The target was the protein-export chaperone SecB from Neokomagataea.

Target sequence: MNEHAYSDTLPGAQQKAPLSSLKNVLIIGSQYLQRLSIDIHNTPAVFQGLPPQLHLGLIVDVTARQVSDEQSGFEVSLVIRAQGMRTAPSETDPSPELVYDIAMSYAGLFGFNTSMERTQAEQALLVDAPHHLFPAARTVLLNTIREAGFPTLNLQPIDFEVLWKTRRA

Starting nanobody, numbered sequentially along its chain: QVQLVESGGGLVQAGGSLRLSCGASGTGATILFRGWYRQASGKQRELVASILSDGSTDYADSVKGRFTISRDNAKNTVYLQMNSLKPEDTAVYYCKAIVEKGLIFLSYWGQGTQVTVSS

Computed backbone of the complex, before any changes:
Amino acid sequence: MNEHAYSDTLPGAQQKAPLSSLKNVLIIGSQYLQRLSIDIHNTPAVFQGLPPQLHLGLIVDVTARQVSDEQSGFEVSLVIRAQGMRTAPSETDPSPELVYDIAMSYAGLFGFNTSMERTQAEQALLVDAPHHLFPAARTVLLNTIREAGFPTLNLQPIDFEVLWKTRRA
Amino acid sequence: QVQLVESGGGLVQAGGSLRLSCGASGTGATILFRGWYRQASGKQRELVASILSDGSTDYADSVKGRFTISRDNAKNTVYLQMNSLKPEDTAVYYCKAIVEKGLIFLSYWGQGTQVTVSS
Repeated sequence: MNEHAYSDTLPGAQQKAPLSSLKNVLIIGSQYLQRLSIDIHNTPAVFQGLPPQLHLGLIVDVTARQVSDEQSGFEVSLVIRAQGMRTAPSETDPSPELVYDIAMSYAGLFGFNTSMERTQAEQALLVDAPHHLFPAARTVLLNTIREAGFPTLNLQPIDFEVLWKTRRA
Repeated sequence: QVQLVESGGGLVQAGGSLRLSCGASGTGATILFRGWYRQASGKQRELVASILSDGSTDYADSVKGRFTISRDNAKNTVYLQMNSLKPEDTAVYYCKAIVEKGLIFLSYWGQGTQVTVSS
């Protein structure tokens, strides 16, 4: 099945001094929505008897690609699949009734002011950059759920360092 | 399209001060990064100080406490105040800007200004 939901950043909050003496190496450009779709299942009956909260299944990924030969720069995409279900999955109901299914990609342009070692560049693009994307992406997601007529919920922060390290395994 | 012009270099005795200026002319492109680099004879160009669009600054360890980067947005100019100069600060100083135009990054360099610090 999918990985467990990521916890708060507390276990990874221990700071480590970077090897570089310069701290502002990541250049942050424009952000924009790449993709947003929502499928609402079993309308209009699905709106009858809605619980005060739906169970949200969330799958998050981060990708980066170099853009344009003319000048260096990277598009970093925060990819989110969000599925609202009437009840939590369980052994007796592993596929509960799906209410909505959202696919979203929220992206931004990022670059560096100096040459970067490959591992440091990957960490900057796959850990640091999505921290800059997440607030706007969260807003788009929650607004979409609300405009579709469903109760909203609080999203916990995502630990992108944990995500990056587990995806490398 | 963006042009950067440095000024303020020269000869100064150790312990002295200089202020470099980098004026930018160009379009309404968003300037994301302004930085001062230096290149001593026979060495690679190195970043000395930078300022981002949000005003945050960064400095190489060798100049912290002695150099200060600042900007005047109305004049589209960045400055490098260099205090307590040492002979090892002798170099050609270059201004760099990184802009975003049409969702791509473009880099621009000035032509450089010589700073010489005598013993």

All structures and effects on binding described here were computed, and none was measured.

The first variant carried L103F in CDR3, where the leucine only grazed the target's Ser30, Tyr32 and Leu109. Computed binding went up, and this became the working design. The pose shifted and Phe103 settled against those same residues, probably because its broad ring covered a largely nonpolar patch that leucine could hardly reach.

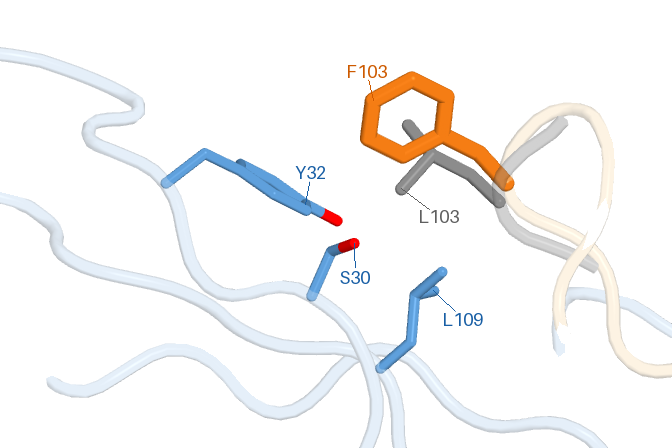
L103F beside target Ser30, Tyr32 and Leu109, with the old side chain gray, the new one orange and the target's residues blue. The close-ups each come from a single predicted structure, whose polar contacts are dashed; the text follows the consensus of the predictions, so the two can differ.

S56A/Y59F altered CDR2, where Ser56 brushed target Asn24 and Tyr59 made a backbone hydrogen bond to target Ser21. Predicted affinity was about the same, so the working design stayed. Ala56 still brushed Asn24, while Phe59 lacked the bond and lightly touched target Leu22. Neither hydroxyl seemed important.

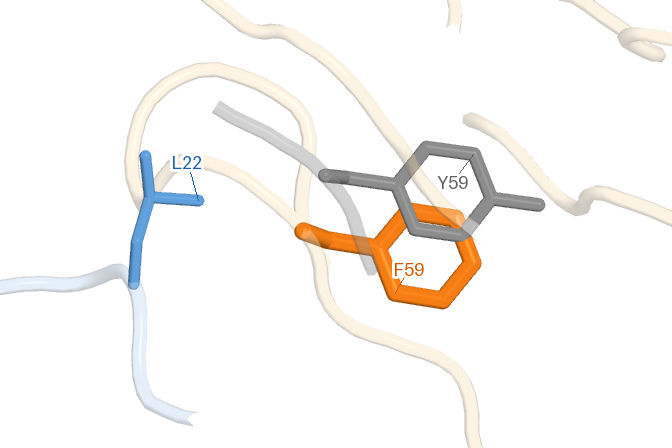
Y59F beside target Leu22.

In L52F/I98L/I104V, the original Leu52 lay against target Asn24, Ile98 against Ile27 and Asn113, and Ile104 just reached Leu109. Computed binding held level, and the variant was not kept. In a shifted pose, Phe52 added target Ile27, Leu98 traded Asn113 for Gln71, and Val104 grazed Ser68. The binder's Leu47 and Ser50 picked up Asn113, but its Phe105 lost Ile27, so gains and losses may have cancelled.

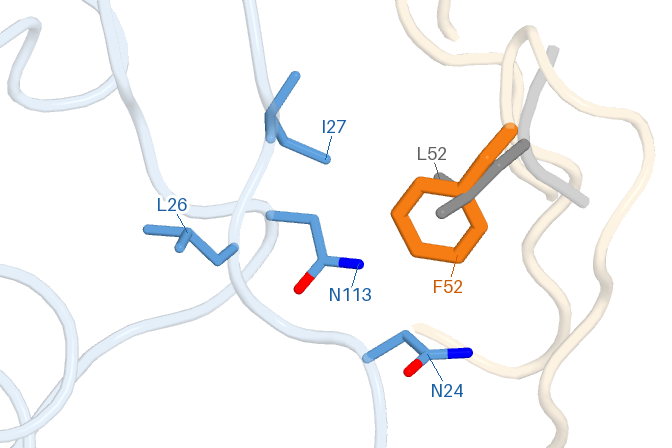
L52F with target Asn24, Leu26, Ile27 and Asn113.

L52W/E100H/F105Q changed Leu52, still against target Asn24, along with two CDR3 residues. Glu100 hydrogen-bonded to the backbone and side chain of target Ser30 and touched Leu109, while Phe105 spread across target Ile27, Gly29, Gln71, Leu109, Phe110 and Gly111. Predicted affinity was far lower, and the variant was dropped. It could not be placed reliably on SecB. A polar amide probably suited the nonpolar surface under Phe105 poorly, although the other substitutions could have contributed.

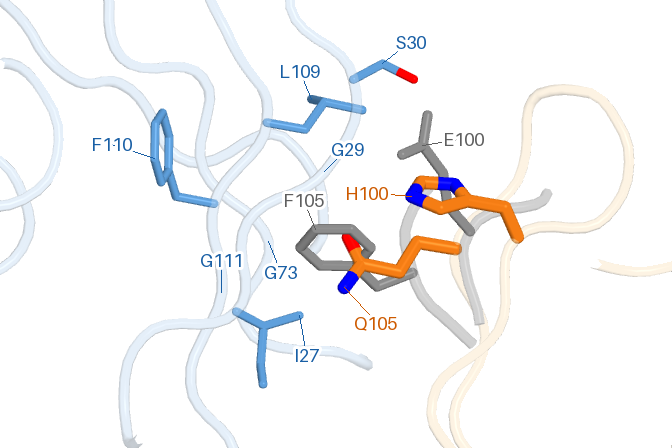
F105Q and E100H laid onto the earlier pose, near target Ile27, Gly29, Ser30 and Leu109.

L106N replaced a CDR3 leucine that skimmed target Gln71. Computed binding hardly moved, and the working design was retained. The pose shifted, Asn106 had no lasting target contact, and the binder's Lys96 gained a hydrogen bond to the backbone of target Asn113. Position 106 appeared to be peripheral.

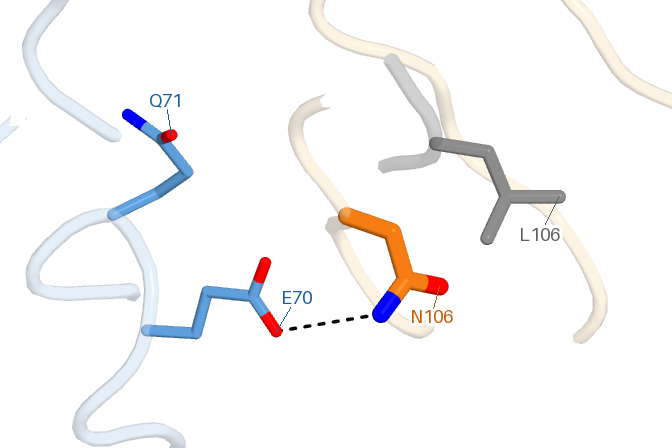
L106N near target Glu70 and Gln71.

F33L/F105T exchanged Phe33 in CDR1, which rested on target Ile27 and Asn113, and Phe105, which covered the strands around target Gly29 and Gly111. Computed binding went down sharply, and the variant was discarded without a dependable pose. Glycines leave a strand's surface open for a flat ring, and the smaller side chains probably left too much uncovered.

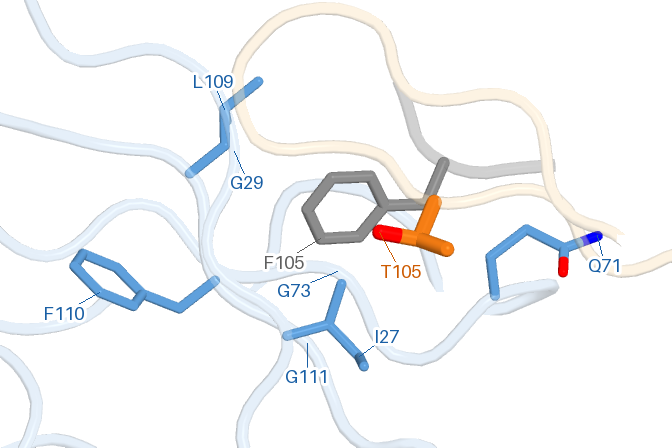
F105T laid onto the earlier pose, over target Ile27, Gly29, Leu109 and Gly111.

L52E/E100D/F105P revisited the residues facing target Asn24, Ser30 and the patch around Gly111, respectively. The result was a much lower predicted affinity, and the working design stood. No convincing complex emerged. Aspartate may have been too short to reach Ser30, and proline both removed the ring and constrained the CDR3 backbone, but the effects could not be separated.

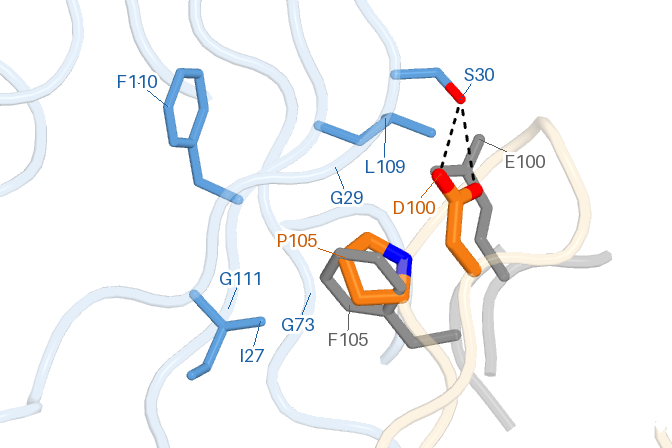
F105P and E100D with target Gly29, Ser30, Leu109 and Gly111.

S50L/L52T changed CDR2 at Ser50, which had no regular partner, and at Leu52, which leaned on target Asn24. Predicted affinity was higher, making this the working design. In a shifted pose, Leu50 pressed against target Val25 and Thr52 touched it lightly. The binder's Lys96 bonded to the target backbone at Asn113 in place of Tyr37, and its Asp58 lost backbone bonds to target Lys23 and Asn24. Nonpolar cover for Val25 plausibly outweighed those losses, with the smaller threonine making room.

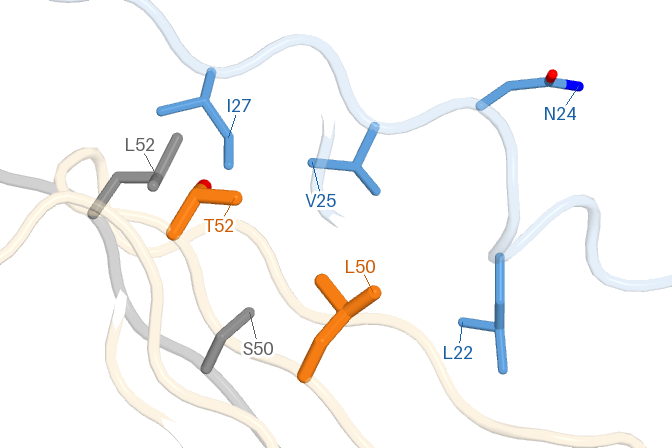
L52T and S50L with target Leu22, Asn24, Val25 and Ile27.

F33Y/L106N/S107T came next. Phe33 sat on target Ile27 and Asn113, while Leu106 and Ser107 had no persistent contact. Computed binding went up, and all three substitutions were carried forward. Tyr33 kept the old contacts, added target Val25 and hydrogen-bonded to Asn113, and Thr107 bonded to target Gln71. The binder's Ala60 also met target Leu22, while its Glu100 left Leu109. Asn106 stayed clear of the target and had been neutral alone, so the gain probably came from position 33, 107 or both.

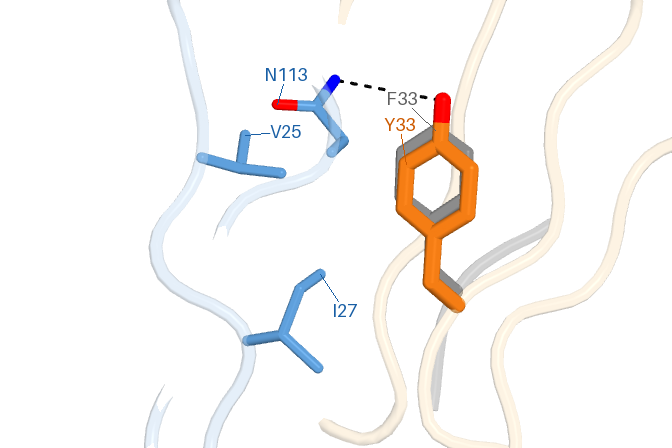
F33Y with target Val25, Ile27 and Asn113.

L50V/I98A/E100L replaced Leu50 on target Val25, Ile98 on Ile27 and Asn113, and Glu100, which lay along Gly29 and bonded to Ser30. Predicted affinity was much lower, and the variant was set aside. Its position on SecB was uncertain. The smaller side chains at 50 and 98 may have left gaps, and a leucine side chain could not hydrogen-bond to Ser30.

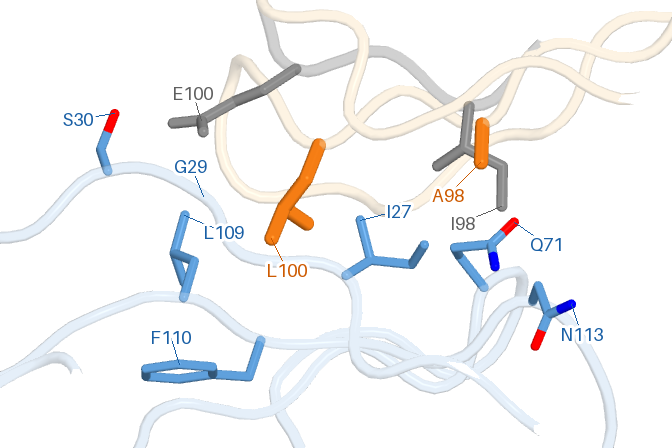
E100L and I98A laid onto the earlier pose, near target Ile27, Gly29, Ser30 and Asn113.

In L32F/I98K/T107I, the binder's Leu32 and Ile98 had both touched target Ile27, and Thr107 had bonded to target Gln71. Computed binding went far down, leaving the working design in place. No trustworthy pose was found. Possible causes included crowding by Phe32, a charge against the nonpolar Ile27, and the missing hydroxyl at 107.

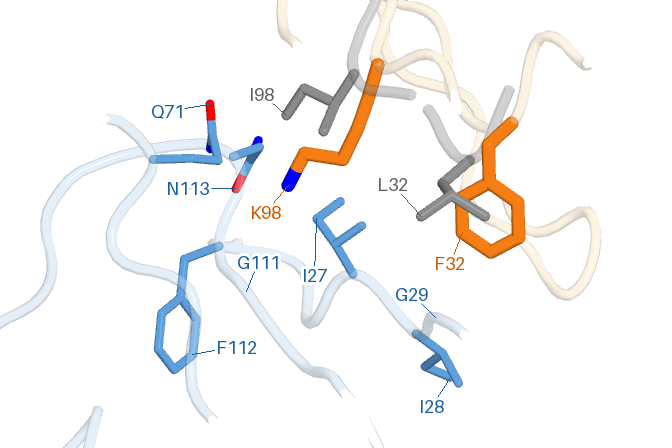
L32F and I98K laid onto the earlier pose, near target Ile27, Gly29, Gly111 and Asn113.

L50R/E100P/F105Y altered the contacts with target Val25, Ser30 and the surface around Gly111, respectively. The variant had far lower predicted affinity and was not adopted. Its binding mode was unresolved. Arginine brought a charge toward a nonpolar valine and proline could not replace the glutamate's bonds, so this said little about tyrosine at 105.

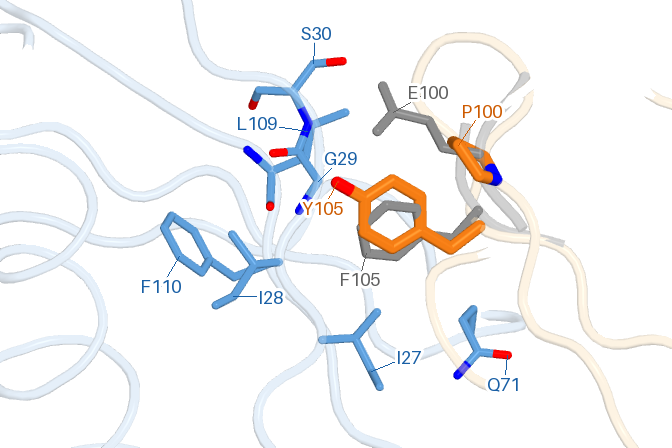
F105Y and E100P laid onto the earlier pose, near target Ile27, Gly29, Ser30 and Leu109.

Y33Q/F105M replaced Tyr33, on target Val25, Ile27 and Asn113, and Phe105, which spanned the strands from Ile27 to Gly111. Computed binding went down steeply, and the working design remained. Gln33 touched only Asn113, without the hydrogen bond, and Met105 kept Ile27, Leu109 and Phe110 but lost Gly29, Gln71 and Gly111. The binder's Leu50 and Ala60 also lost their partners, despite gains at its Leu32 and Asp58. Flexible chains apparently covered these strands less well than rings.

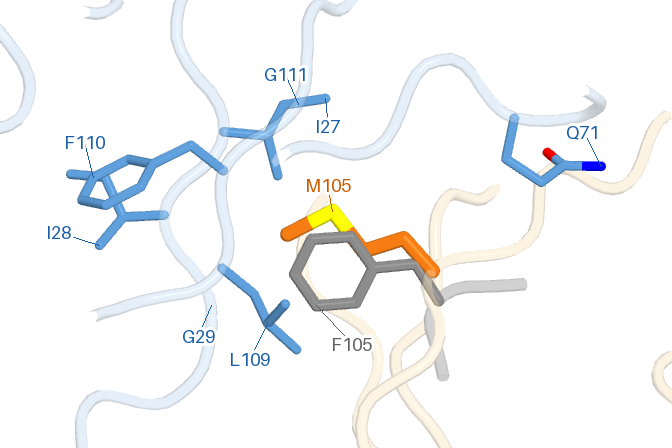
F105M with target Ile27, Gly29, Leu109, Phe110 and Gly111.

L32Q/Y33F/L50E changed the binder's Leu32 on target Ile27, Tyr33 with its bond to Asn113, and Leu50 on Val25. Predicted affinity was again far lower, and the variant, which had no well-defined pose, was dropped. Phe33 had served in earlier designs, so the likelier cause was putting polar or charged groups against Ile27 and Val25.

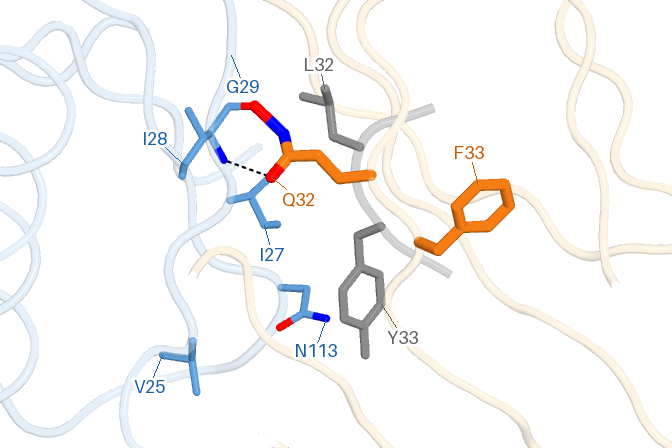
L32Q and Y33F with target Val25, Ile27, Gly29 and Asn113.

E100L/F105S replaced the glutamate bonded to target Ser30 and the ring lying over target Gly29 and Gly111. Computed binding went down by a wide margin, and neither substitution was kept. The placement was unreliable, plausibly because CDR3 had lost both a polar anchor and its broadest nonpolar contact.

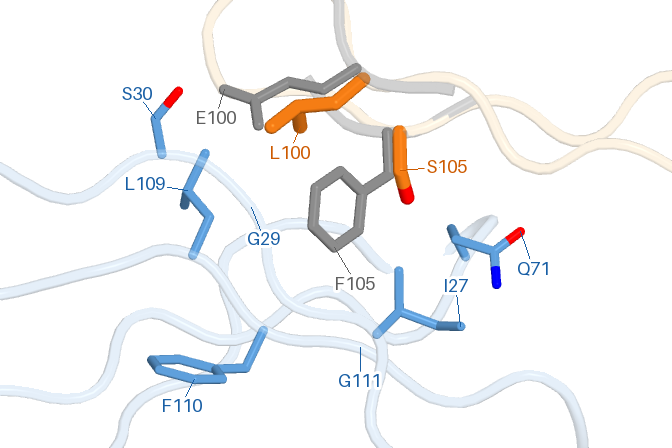
F105S and E100L laid onto the earlier pose, near target Gly29, Ser30, Leu109 and Gly111.

T52F enlarged a CDR2 residue that by now rested against target Val25. Predicted affinity was much lower, so Thr52 stayed. Phe52 only grazed Val25, and the binder's Leu50 and Ala60 came away from target Val25 and Leu22. Phe52 had been tolerated in an earlier variant that still had Ser50, which suggested that the ring lacked room once Leu50 was present and the pose had changed.

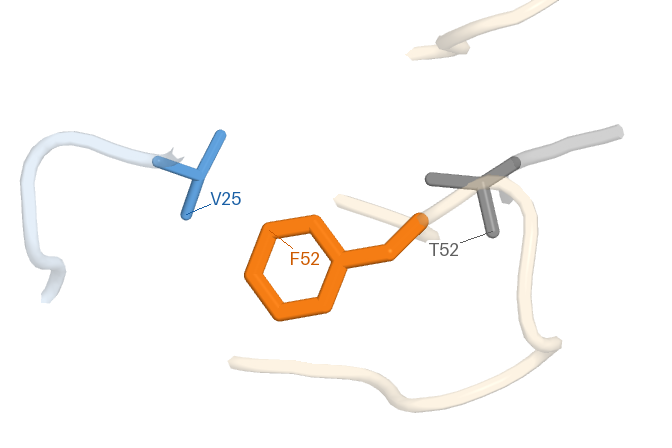
T52F beside target Val25.

L32W/F105M exchanged the binder's Leu32, on target Ile27, and Phe105, on the patch around Gly111. Computed binding went down, and the variant was not taken up. In a shifted pose, Trp32 covered target Ile27 and Gly29, and Glu100 regained Leu109. Met105 kept only Leu109 and made a backbone hydrogen bond to target Ser68. The drop was smaller than with Y33Q/F105M, perhaps because Tyr33 remained or tryptophan partly compensated.

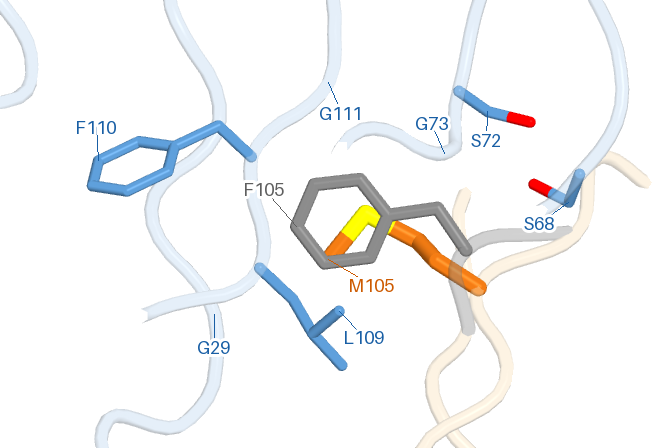
F105M with the old binder laid onto the new pose, near target Gly29, Ser68, Leu109 and Gly111.

The best design combined F33Y/S50L/L52T/L103F/L106N/S107T. Its predicted affinity was far higher than that of the starting nanobody, and its interface was modelled with moderate confidence.

Final sequence: QVQLVESGGGLVQAGGSLRLSCGASGTGATILYRGWYRQASGKQRELVALITSDGSTDYADSVKGRFTISRDNAKNTVYLQMNSLKPEDTAVYYCKAIVEKGFIFNTYWGQGTQVTVSS

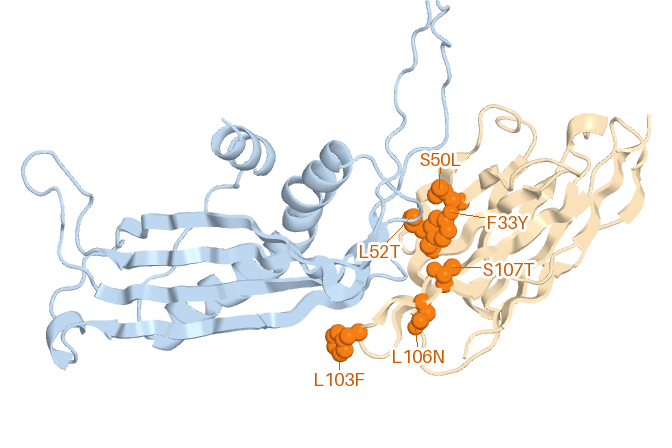
The final complex, with the target pale blue, the binder pale orange and side chains that differ from the start as orange spheres.

Overall, the predictions favored nonpolar cover for SecB's strands, with hydrogen bonds at the edges. They favored phenylalanine at binder position 103, against target Ser30, Tyr32 and Leu109, and at 105, over Ile27, Gly29 and Leu109 through Gly111. Around target Val25 and Ile27, they favored the binder's Leu32, Tyr33, Leu50 and Ile98, with a compact Thr52 alongside, while its Leu47, Asp58 and Ala60 met target Leu22. The favored polar pairs were binder Glu100 with target Ser30, Tyr33 and Lys96 with Asn113, and Thr107 with Gln71. Binder positions 56, 59, 104 and 106 appeared tolerant.

The predictions argued against a bulky ring at 52 beside Leu50, polar or charged groups facing target Val25 and Ile27, and replacing Phe105 or Glu100. Only the first was tested alone, so the other warnings rested on substitutions made in combination.